Design review of a minibinder against Jeotgalibacillus 5-formyltetrahydrofolate cyclo-ligase

This site on 5-formyltetrahydrofolate cyclo-ligase from Jeotgalibacillus posed a problem of mixed chemistry. Its loops presented aromatic rings and glycine-rich stretches of backbone, while lysines and arginines lay nearby. A binder had to cover nonpolar surface without leaving polar groups buried and unpaired.

Target sequence: MDKKSIRLQMQDQLKNLPEQKKIYYTETIQRKIMAGSEWQQSEVIAITISRGSEIDTIALITAALNQGKKICVPRCEPATKTLFFHYITSLEDAKPSFYGLLEPKAHLPLADKSEIDLVVVPGLAFSRSGYRIGFGGGYYDRFLKDYTGQSISMAYSFQVIHEVFAESFDIPVMKIFTEEELITGSALL

Starting sequence of the 63-residue helical minibinder: EDDLYRFYEIIQVLDEKDLDLFFKLFEEFKETGVISPEFEAFMATLPPEDQATFRRVLKLILQ

The predicted pose of the binder on its target:
């Protein structure tokens, strides 16, 4: 079993999740996040805009903006394997031209890492300790290395597995919110 | 659209080495407008359905 096999398995499970369950689980997870102190205390939230079969983040982004919070979204810089986050004021700002995925909205205001109170870290699979299998370049692990704010992840319960093959440079998230439970990661920041 | 979503899904599961190679080849493609022999070899490692998806997306980007 390797990371690639787990990624493929999780993609399959995500795609096959019945729509009725997807709606219920997603709403449950989002309510748990919004009730949590990490969300309530945050003014600036870094979060991805969900695509395809990914856990829906759109409602969470909309709620944050309606509550007067600031949202920033990631742009990958492959040359340095760095994540940069840019502020948006509406979901229209975050709609990249999908034919221009090569032309990210880098001109939107940059969010300095120290300004980000909460980062919602994506992944395909998670350990109960807070480690993740996600995008293969380690972009979030590099981001988290010197990040001092709060970190959480959203996951369906089936994405929580025993072995994610964590390495010494991997950085776990502080908490994982699932439809069944709140998981507190074992590492402290 | 479905092709773009599938394109992202294919990239999402690449290991670090293949992802690095993809980004290098993709940047070259964006600058030159040409699918290089190296990019052809990269795509040939993918399942046939995914190769077809890649080609459709790359052609769309050139428009």
């Amino acid at each position: 079993m390797d990371k690639k096999s787990i990624r493929l398995q999780m993609q399959d499970q995500l795609k096959n999740l019945p729509e009725q369950k997807k709606i219920y689980y997603t709403e449950t997870i989002q309510r748990k996040i919004m009730a949590g102190s990490e969300w309530q205390q945050s003014e600036v939230i870094a979060i991805t805009i969900s695509r395809g079969s990914e856990i829906d983040t759109i409602a969470l982004i909309t709620a944050a903006l309606n509550q007067g919070k600031k949202i920033c979204v990631p742009r990958c810089e492959p040359a340095t394997k760095t994540l940069f986050f840019h502020y948006i004021t509406s979901l229209e700002d975050a709609k990249p031209s999908f034919y221009g995925l090569l032309e990210p909205k880098a001109h939107l205001p940059l969010a300095d890492k120290s300004e980000i109170d909460l980062v919602v870290v994506p992944g395909l699979a998670f350990s109960r300790s807070g480690y993740r299998i996600g995008f293969g370049g380690g972009y979030y692990d590099r981001f988290l290395k010197d990040y001092t704010g709060q970190s959480i992840s959203m996951a369906y319960s089936f994405q929580v597995i025993h072995e994610v093959f964590a390495e010494s440079f991997d950085i776990p998230v502080m908490k994982i919110f699932t439809e069944e439970e709140l998981i507190t990661g074992s590492a402290l920041l | 659209e479905d092709d773009l979503y599938r394109f992202y899904e294919i990239i999402q599961v690449l290991d670090e080495k293949d992802l690095d190679l993809f980004f290098k080849l993709f940047e070259e493609f964006k600058e030159t407008g040409v699918i290089s022999p190296e990019f052809e070899a990269f795509m040939a490692t993918l399942p046939p359905e995914d190769q077809a998806t890649f080609r459709r997306v790359l052609k769309l980007i050139l428009q």

All structures were computer models, and every effect on binding was predicted from them rather than measured. Each variant was compared with the parent sequence, meaning the best design up to that point.

I61V, in binder helix 4, was predicted to improve binding. Isoleucine had rested against target L102, whereas valine lay against target F98, and binder V13 lost contact with target Q11. The shorter branched side chain may have fitted better beside the aromatic ring. V61 entered the parent sequence.

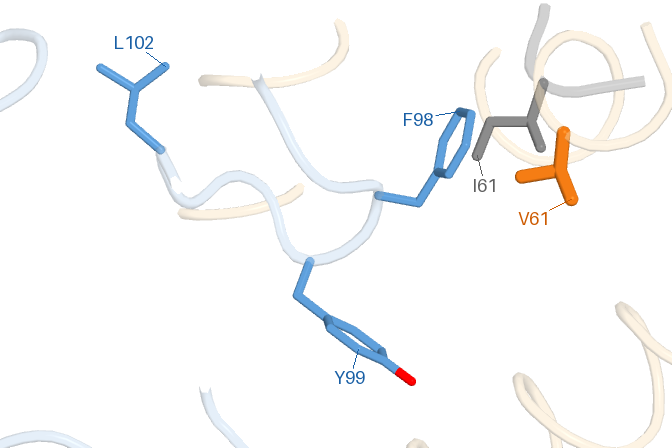
I61V is shown with the old side chain in gray, the new one in orange, and target F98, Y99 and L102 in blue. The close-ups each come from a single predicted structure, whose polar contacts are dashed; the text goes by what most predictions agree on, which may be fewer bonds.

E27D, in binder helix 2, left the ranking essentially unchanged. Glutamate had formed a hydrogen bond with target Y99, which the shorter aspartate only grazed, while binder V13 regained contact with target Q11. Either the bond was worth little or its loss was offset. The parent sequence stayed as it was.

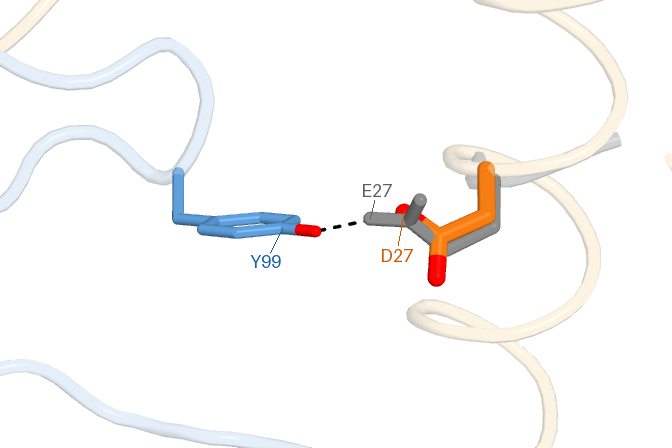
E27D is shown beside target Y99.

Q12Y, in binder helix 1, ranked lower. Glutamine had hydrogen-bonded to target Q11 while touching target L124. Tyrosine kept the L124 contact and reached target F135 but gave up the bond, suggesting that added nonpolar contact could not replace a polar partner here.

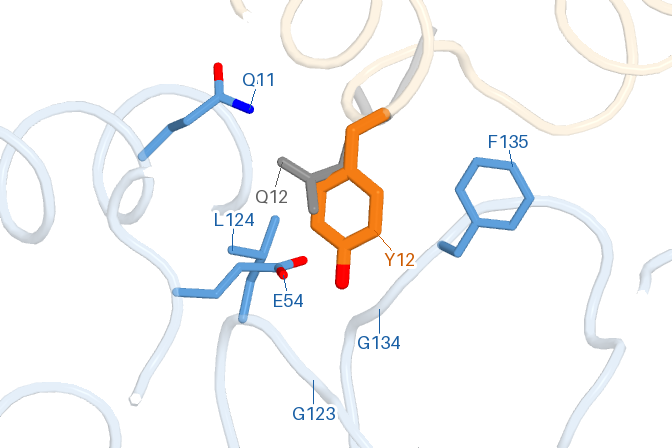
Q12Y is shown among target Q11, E54, L124 and F135.

F23M, in binder helix 2, underperformed in silico. The phenylalanine ring had sat against target P78, Y99 and F135, whereas methionine touched P78 and L101. New contacts from binder Y8, F26 and E27 did not compensate. A flexible chain was probably a poor substitute for a flat ring among these cyclic side chains.

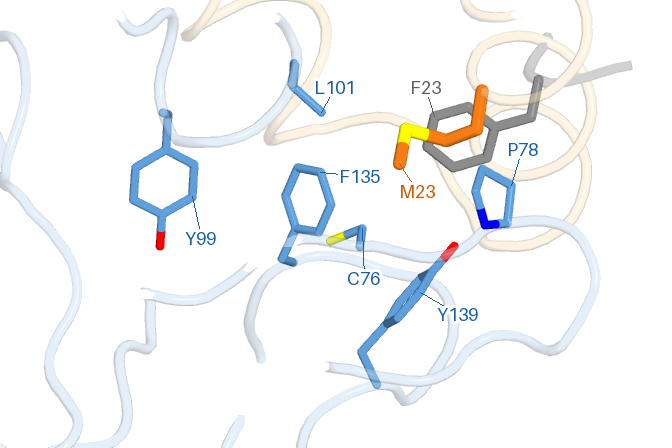
F23M is shown with target P78, Y99, L101, F135 and Y139.

Predicted binding was weaker with Q12N. Asparagine retained the amide but met target F135 instead, losing both the hydrogen bond to target Q11 and the contact with target L124. Together with the tyrosine result, this suggested that the position needed glutamine's reach as well as its polarity.

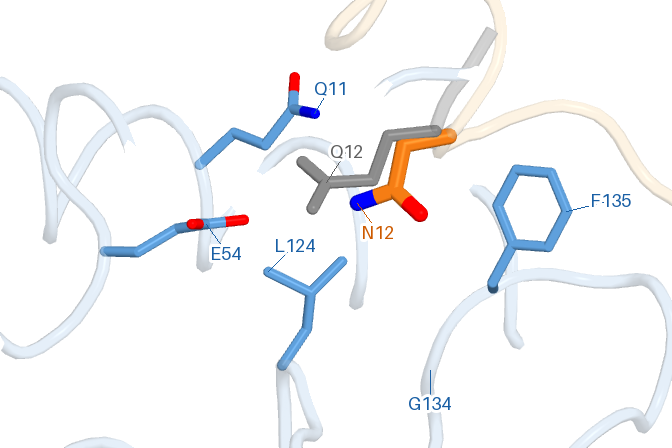
Q12N is shown near target Q11, E54, L124 and F135.

E16H, in binder helix 2, was predicted to impair binding severely. Glutamate had formed salt bridges with target K81 and R142 and lain against target G136. The variant could not be placed reliably on the target, so its contacts were unknown, but losing a negative charge beside these basic residues was a plausible cause.

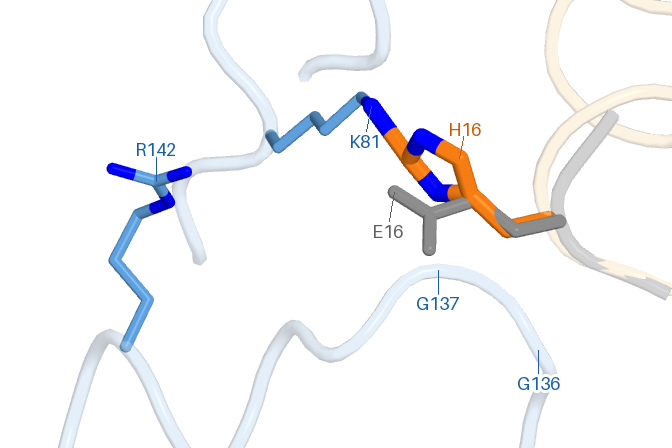
E16H is shown with target K81, G136, G137 and R142.

V13G, in binder helix 1, ranked far lower. Valine had nestled against R7 and L8 on a target helix, and the glycine variant yielded no dependable bound model. Glycine removes the nonpolar side chain and tends to destabilize helices, and either effect could have contributed.

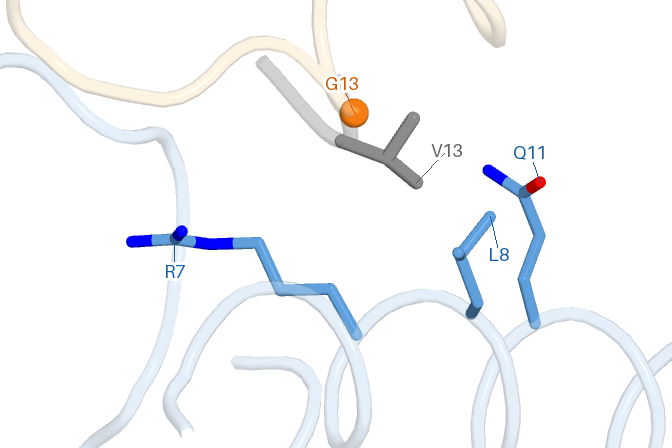
V13G is overlaid on the parent's pose beside target R7, L8 and Q11.

F7Q, also in binder helix 1, outperformed the parent sequence in silico. Phenylalanine had leaned on target F98, whereas glutamine hydrogen-bonded to that residue's backbone. Loops often leave backbone groups available for bonding, and satisfying one was apparently worth more here than contact between rings. Q7 was carried forward alongside V61.

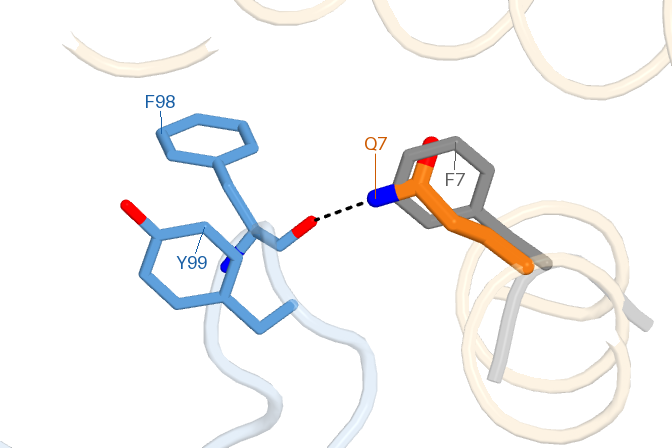
F7Q is shown next to target F98 and Y99.

Combining Y8L and I11M in binder helix 1 with D20W in helix 2 gave a much lower predicted affinity. Leucine kept the tyrosine's contacts with target G100, L101 and F135 but lost its hydrogen bond to target E54. Methionine still touched target F135 and added Y99. Tryptophan spread over target P78, K81, G137 and Y139, but the salt bridges to K81 from binder D20 and E16 both disappeared. Trading polar pairings for nonpolar contact probably hurt, although no single substitution could be blamed.

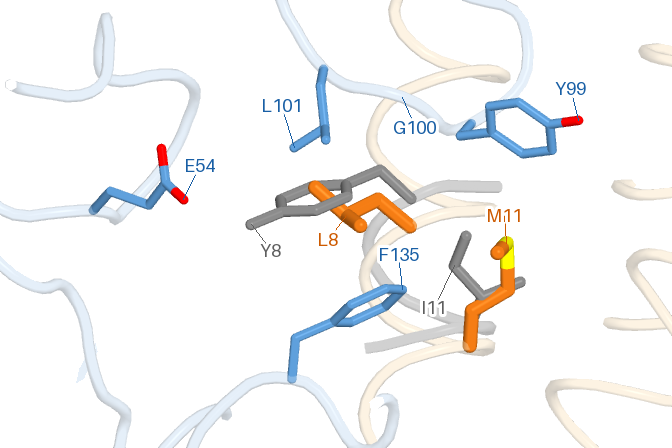
Y8L and I11M are shown with target E54, Y99, G100, L101 and F135.

A variant joining E27D and K30M in binder helix 2 with L60M in helix 4 ranked higher. This time aspartate kept the hydrogen bond to target Y99 and also rested against it. Position 30 went from brushing target Y99 to brushing F98, and M60 settled against F98, which leucine had hardly reached. Binder Q7 gained contact with target Y99 and a bond to its backbone, and binder L4 reached target G100, while binder Y5 lost a bond to the backbone of target S53. Closer engagement of the F98 and Y99 loop may explain the gain, but the individual contributions were not separated. All three substitutions joined the parent sequence.

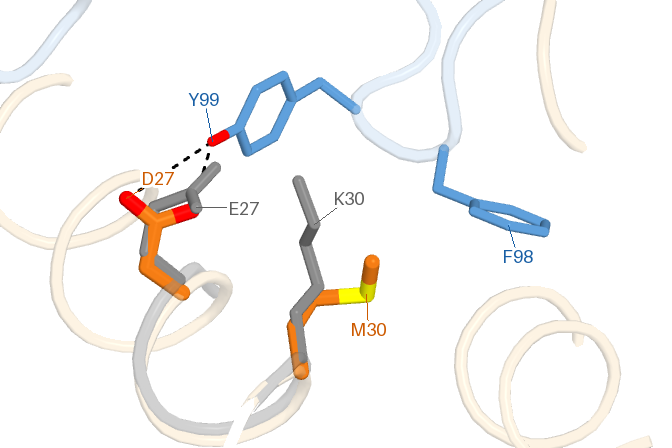
E27D and K30M are shown beside target F98 and Y99.

With I11L, predicted binding was far weaker. Isoleucine had touched target L101 and F135, whereas leucine touched Y99 and F135. Binder L4 lost target P96 and G100, and binder Q7 lost its bond to the Y99 backbone, although binder Y5 and Y8 gained contacts. Because the two side chains are isomers, shape was the likely issue, with the moved branch disturbing how helix 1 sat.

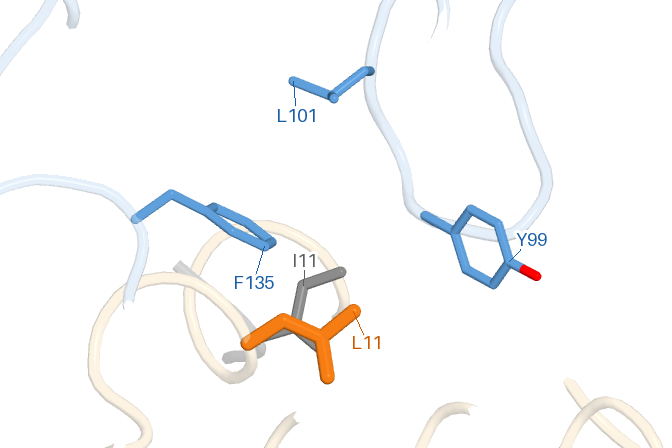
I11L is shown with target Y99, L101 and F135.

V13Q was predicted to impair binding. Valine had contacted target R7, L8 and Q11, and glutamine added a hydrogen bond to target Q11 but lost R7. Neighboring binder Q12 also shifted from target L124 to F135. The new bond apparently did not repay the loss of a compact nonpolar fit.

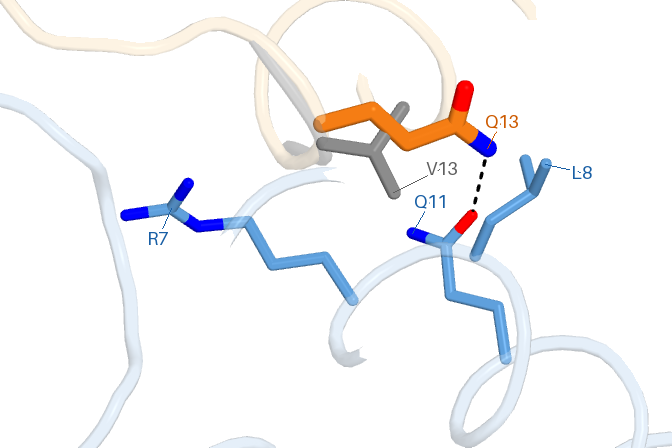
V13Q is shown against target R7, L8 and Q11.

I11Q underperformed by a wide margin in silico, and its placement on the target was uncertain. Since isoleucine had lain against target L101 and F135, the likely cost was putting a polar amide into nonpolar surroundings.

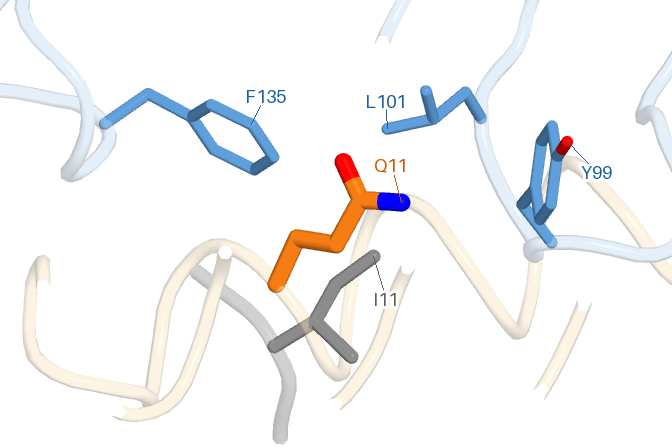
I11Q is overlaid on the parent's pose near target Y99, L101 and F135.

L14I, in the loop after binder helix 1, ranked far lower and produced no trustworthy bound arrangement. Leucine had made only glancing contact with target R7 and G136, so the contacts did not explain the result. An effect on the binder's own fold was possible.

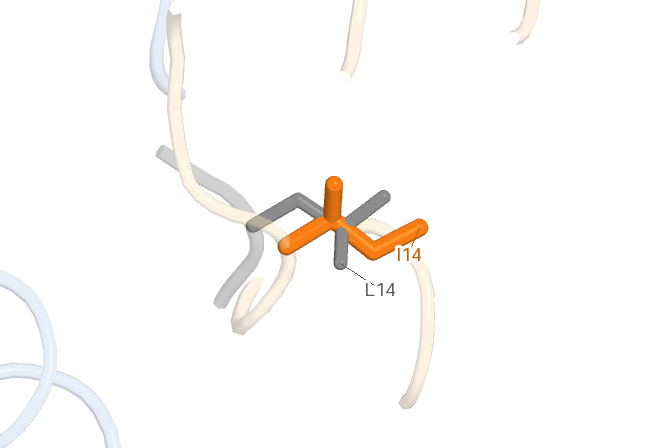
L14I is overlaid on the parent's pose, with no target residue close enough to be drawn.

Predicted affinity was much lower for V13H. Valine had fitted against target R7, L8 and Q11, but the histidine variant had no reliable position. With glycine and glutamine also ranking lower, this spot appeared to suit a small nonpolar side chain.

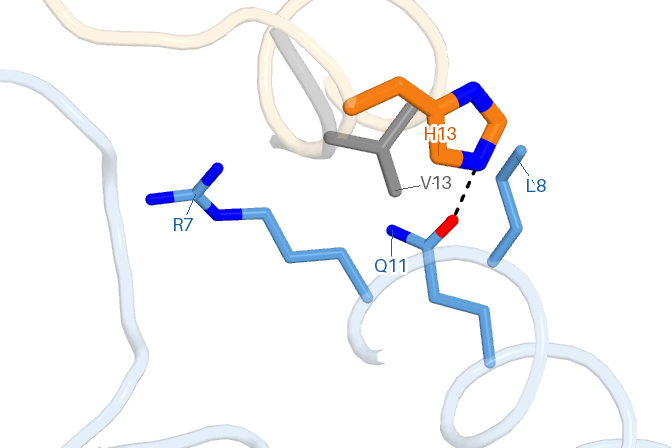
V13H is shown beside target R7, L8 and Q11.

Q7M, D27E and M60E together were predicted to impair binding greatly. Methionine at position 7 touched target F98 but lacked glutamine's bonds to the backbone of F98 and Y99. Neither new glutamate held a consistent target contact, whereas binder D27 had engaged Y99 and M60 had engaged F98. Binder L4 also lost target P96 and G100, and binder Q12 lost a bond to target E54, though binder E16 gained a salt bridge to target R142. The grip on the aromatic loop seemed to loosen broadly, with no one substitution shown to be responsible.

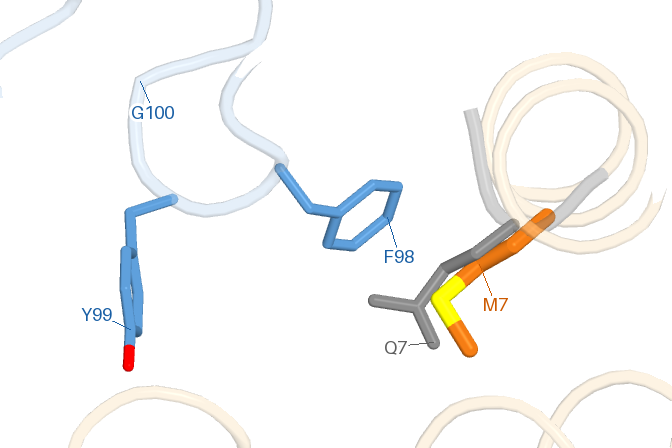
Q7M is shown with target F98, Y99 and G100.

F23V ranked far below the parent sequence. Phenylalanine had spanned target P78, Y99, L101 and F135, while valine reached only P78 and Y99. As with I11L, binder L4 and Q7 lost contacts around the aromatic loop, despite gains elsewhere in helix 1. Valine was probably too small to fill the space and, like methionine, lacked the ring's flat face.

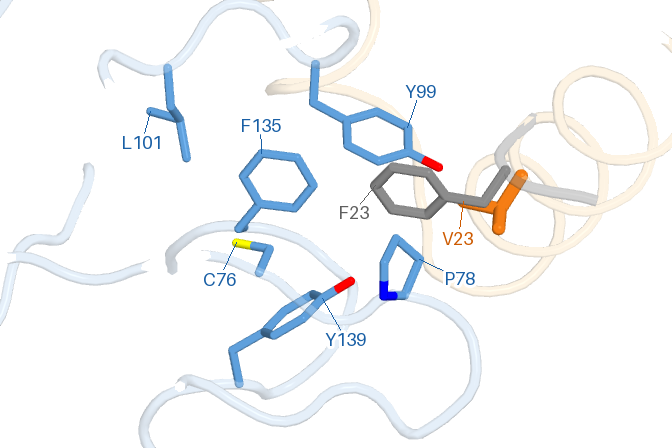
F23V is shown among target P78, Y99, L101, F135 and Y139.

E1L at the binder's N terminus, combined with D18L and F23M in helix 2, gave far weaker predicted binding. Binder E1 and D18 had only skimmed target P96 and K4, respectively, whereas F23 had been well seated. The variant could not be positioned with confidence. F23M had ranked lower alone in an earlier parent and probably contributed, but replacing the acidic residues with leucines may also have mattered.

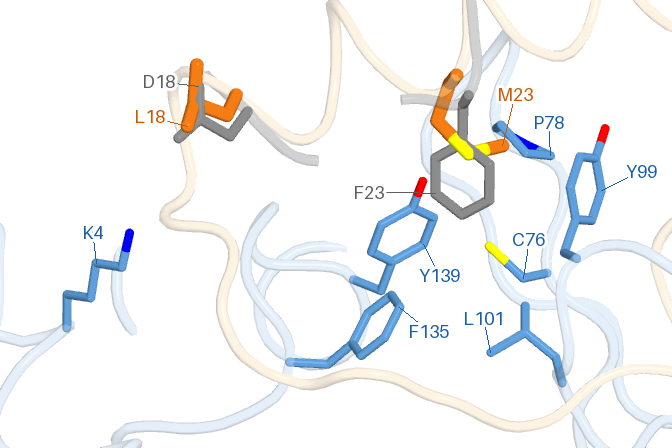
F23M and D18L are overlaid on the parent's pose with target K4, P78, Y99, L101 and F135.

The best design overall carried F7Q, E27D, K30M, L60M and I61V. It ranked far higher than the starting sequence, and its interface was predicted with confidence.

Final sequence: EDDLYRQYEIIQVLDEKDLDLFFKLFDEFMETGVISPEFEAFMATLPPEDQATFRRVLKMVLQ

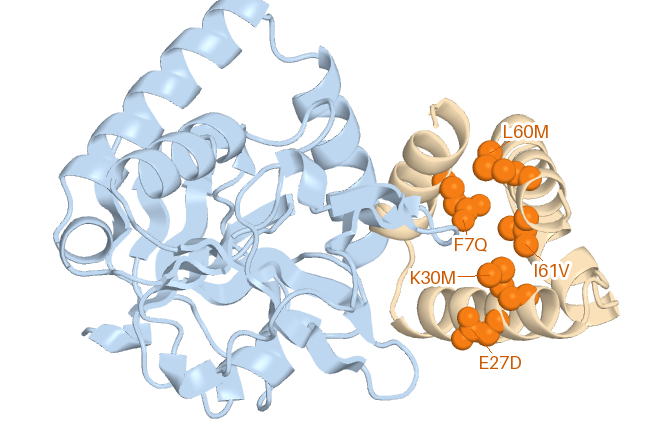
The final complex is shown with the target in pale blue, the binder in pale orange, and side chains that differ from the start as orange spheres.

Taken together, the predictions favored a binder that met the target's F98 and Y99 loop with both polar and nonpolar groups. Glutamine at binder position 7 bonded to the loop's backbone and D27 bonded to Y99, while binder L4, F22, F26, M60 and V61 covered the aromatic residues. Q7 and V61 were each supported by a single substitution, whereas D27, M30 and M60 improved the ranking only as a group. In the other nonpolar regions, the predictions favored specific shapes: isoleucine at binder position 11 against target L101 and F135, phenylalanine at 23 against target P78, Y99, L101 and F135, and compact valine at 13 against target R7, L8 and Q11.

The predictions also favored glutamine at binder position 12, reaching target Q11 and E54, and glutamate at 16, facing target K81. Binder Y8 and D20, paired with target E54 and K81, looked worth retaining, though they were changed only in combination, and the salt bridge from binder E9 to target K15 went untested. The changes to avoid, on this computed evidence, were trading these polar partners for bulk, altering the shape or polarity of binder positions 11, 13 and 23, and replacing loop residue L14 with isoleucine, however conservative that substitution looked.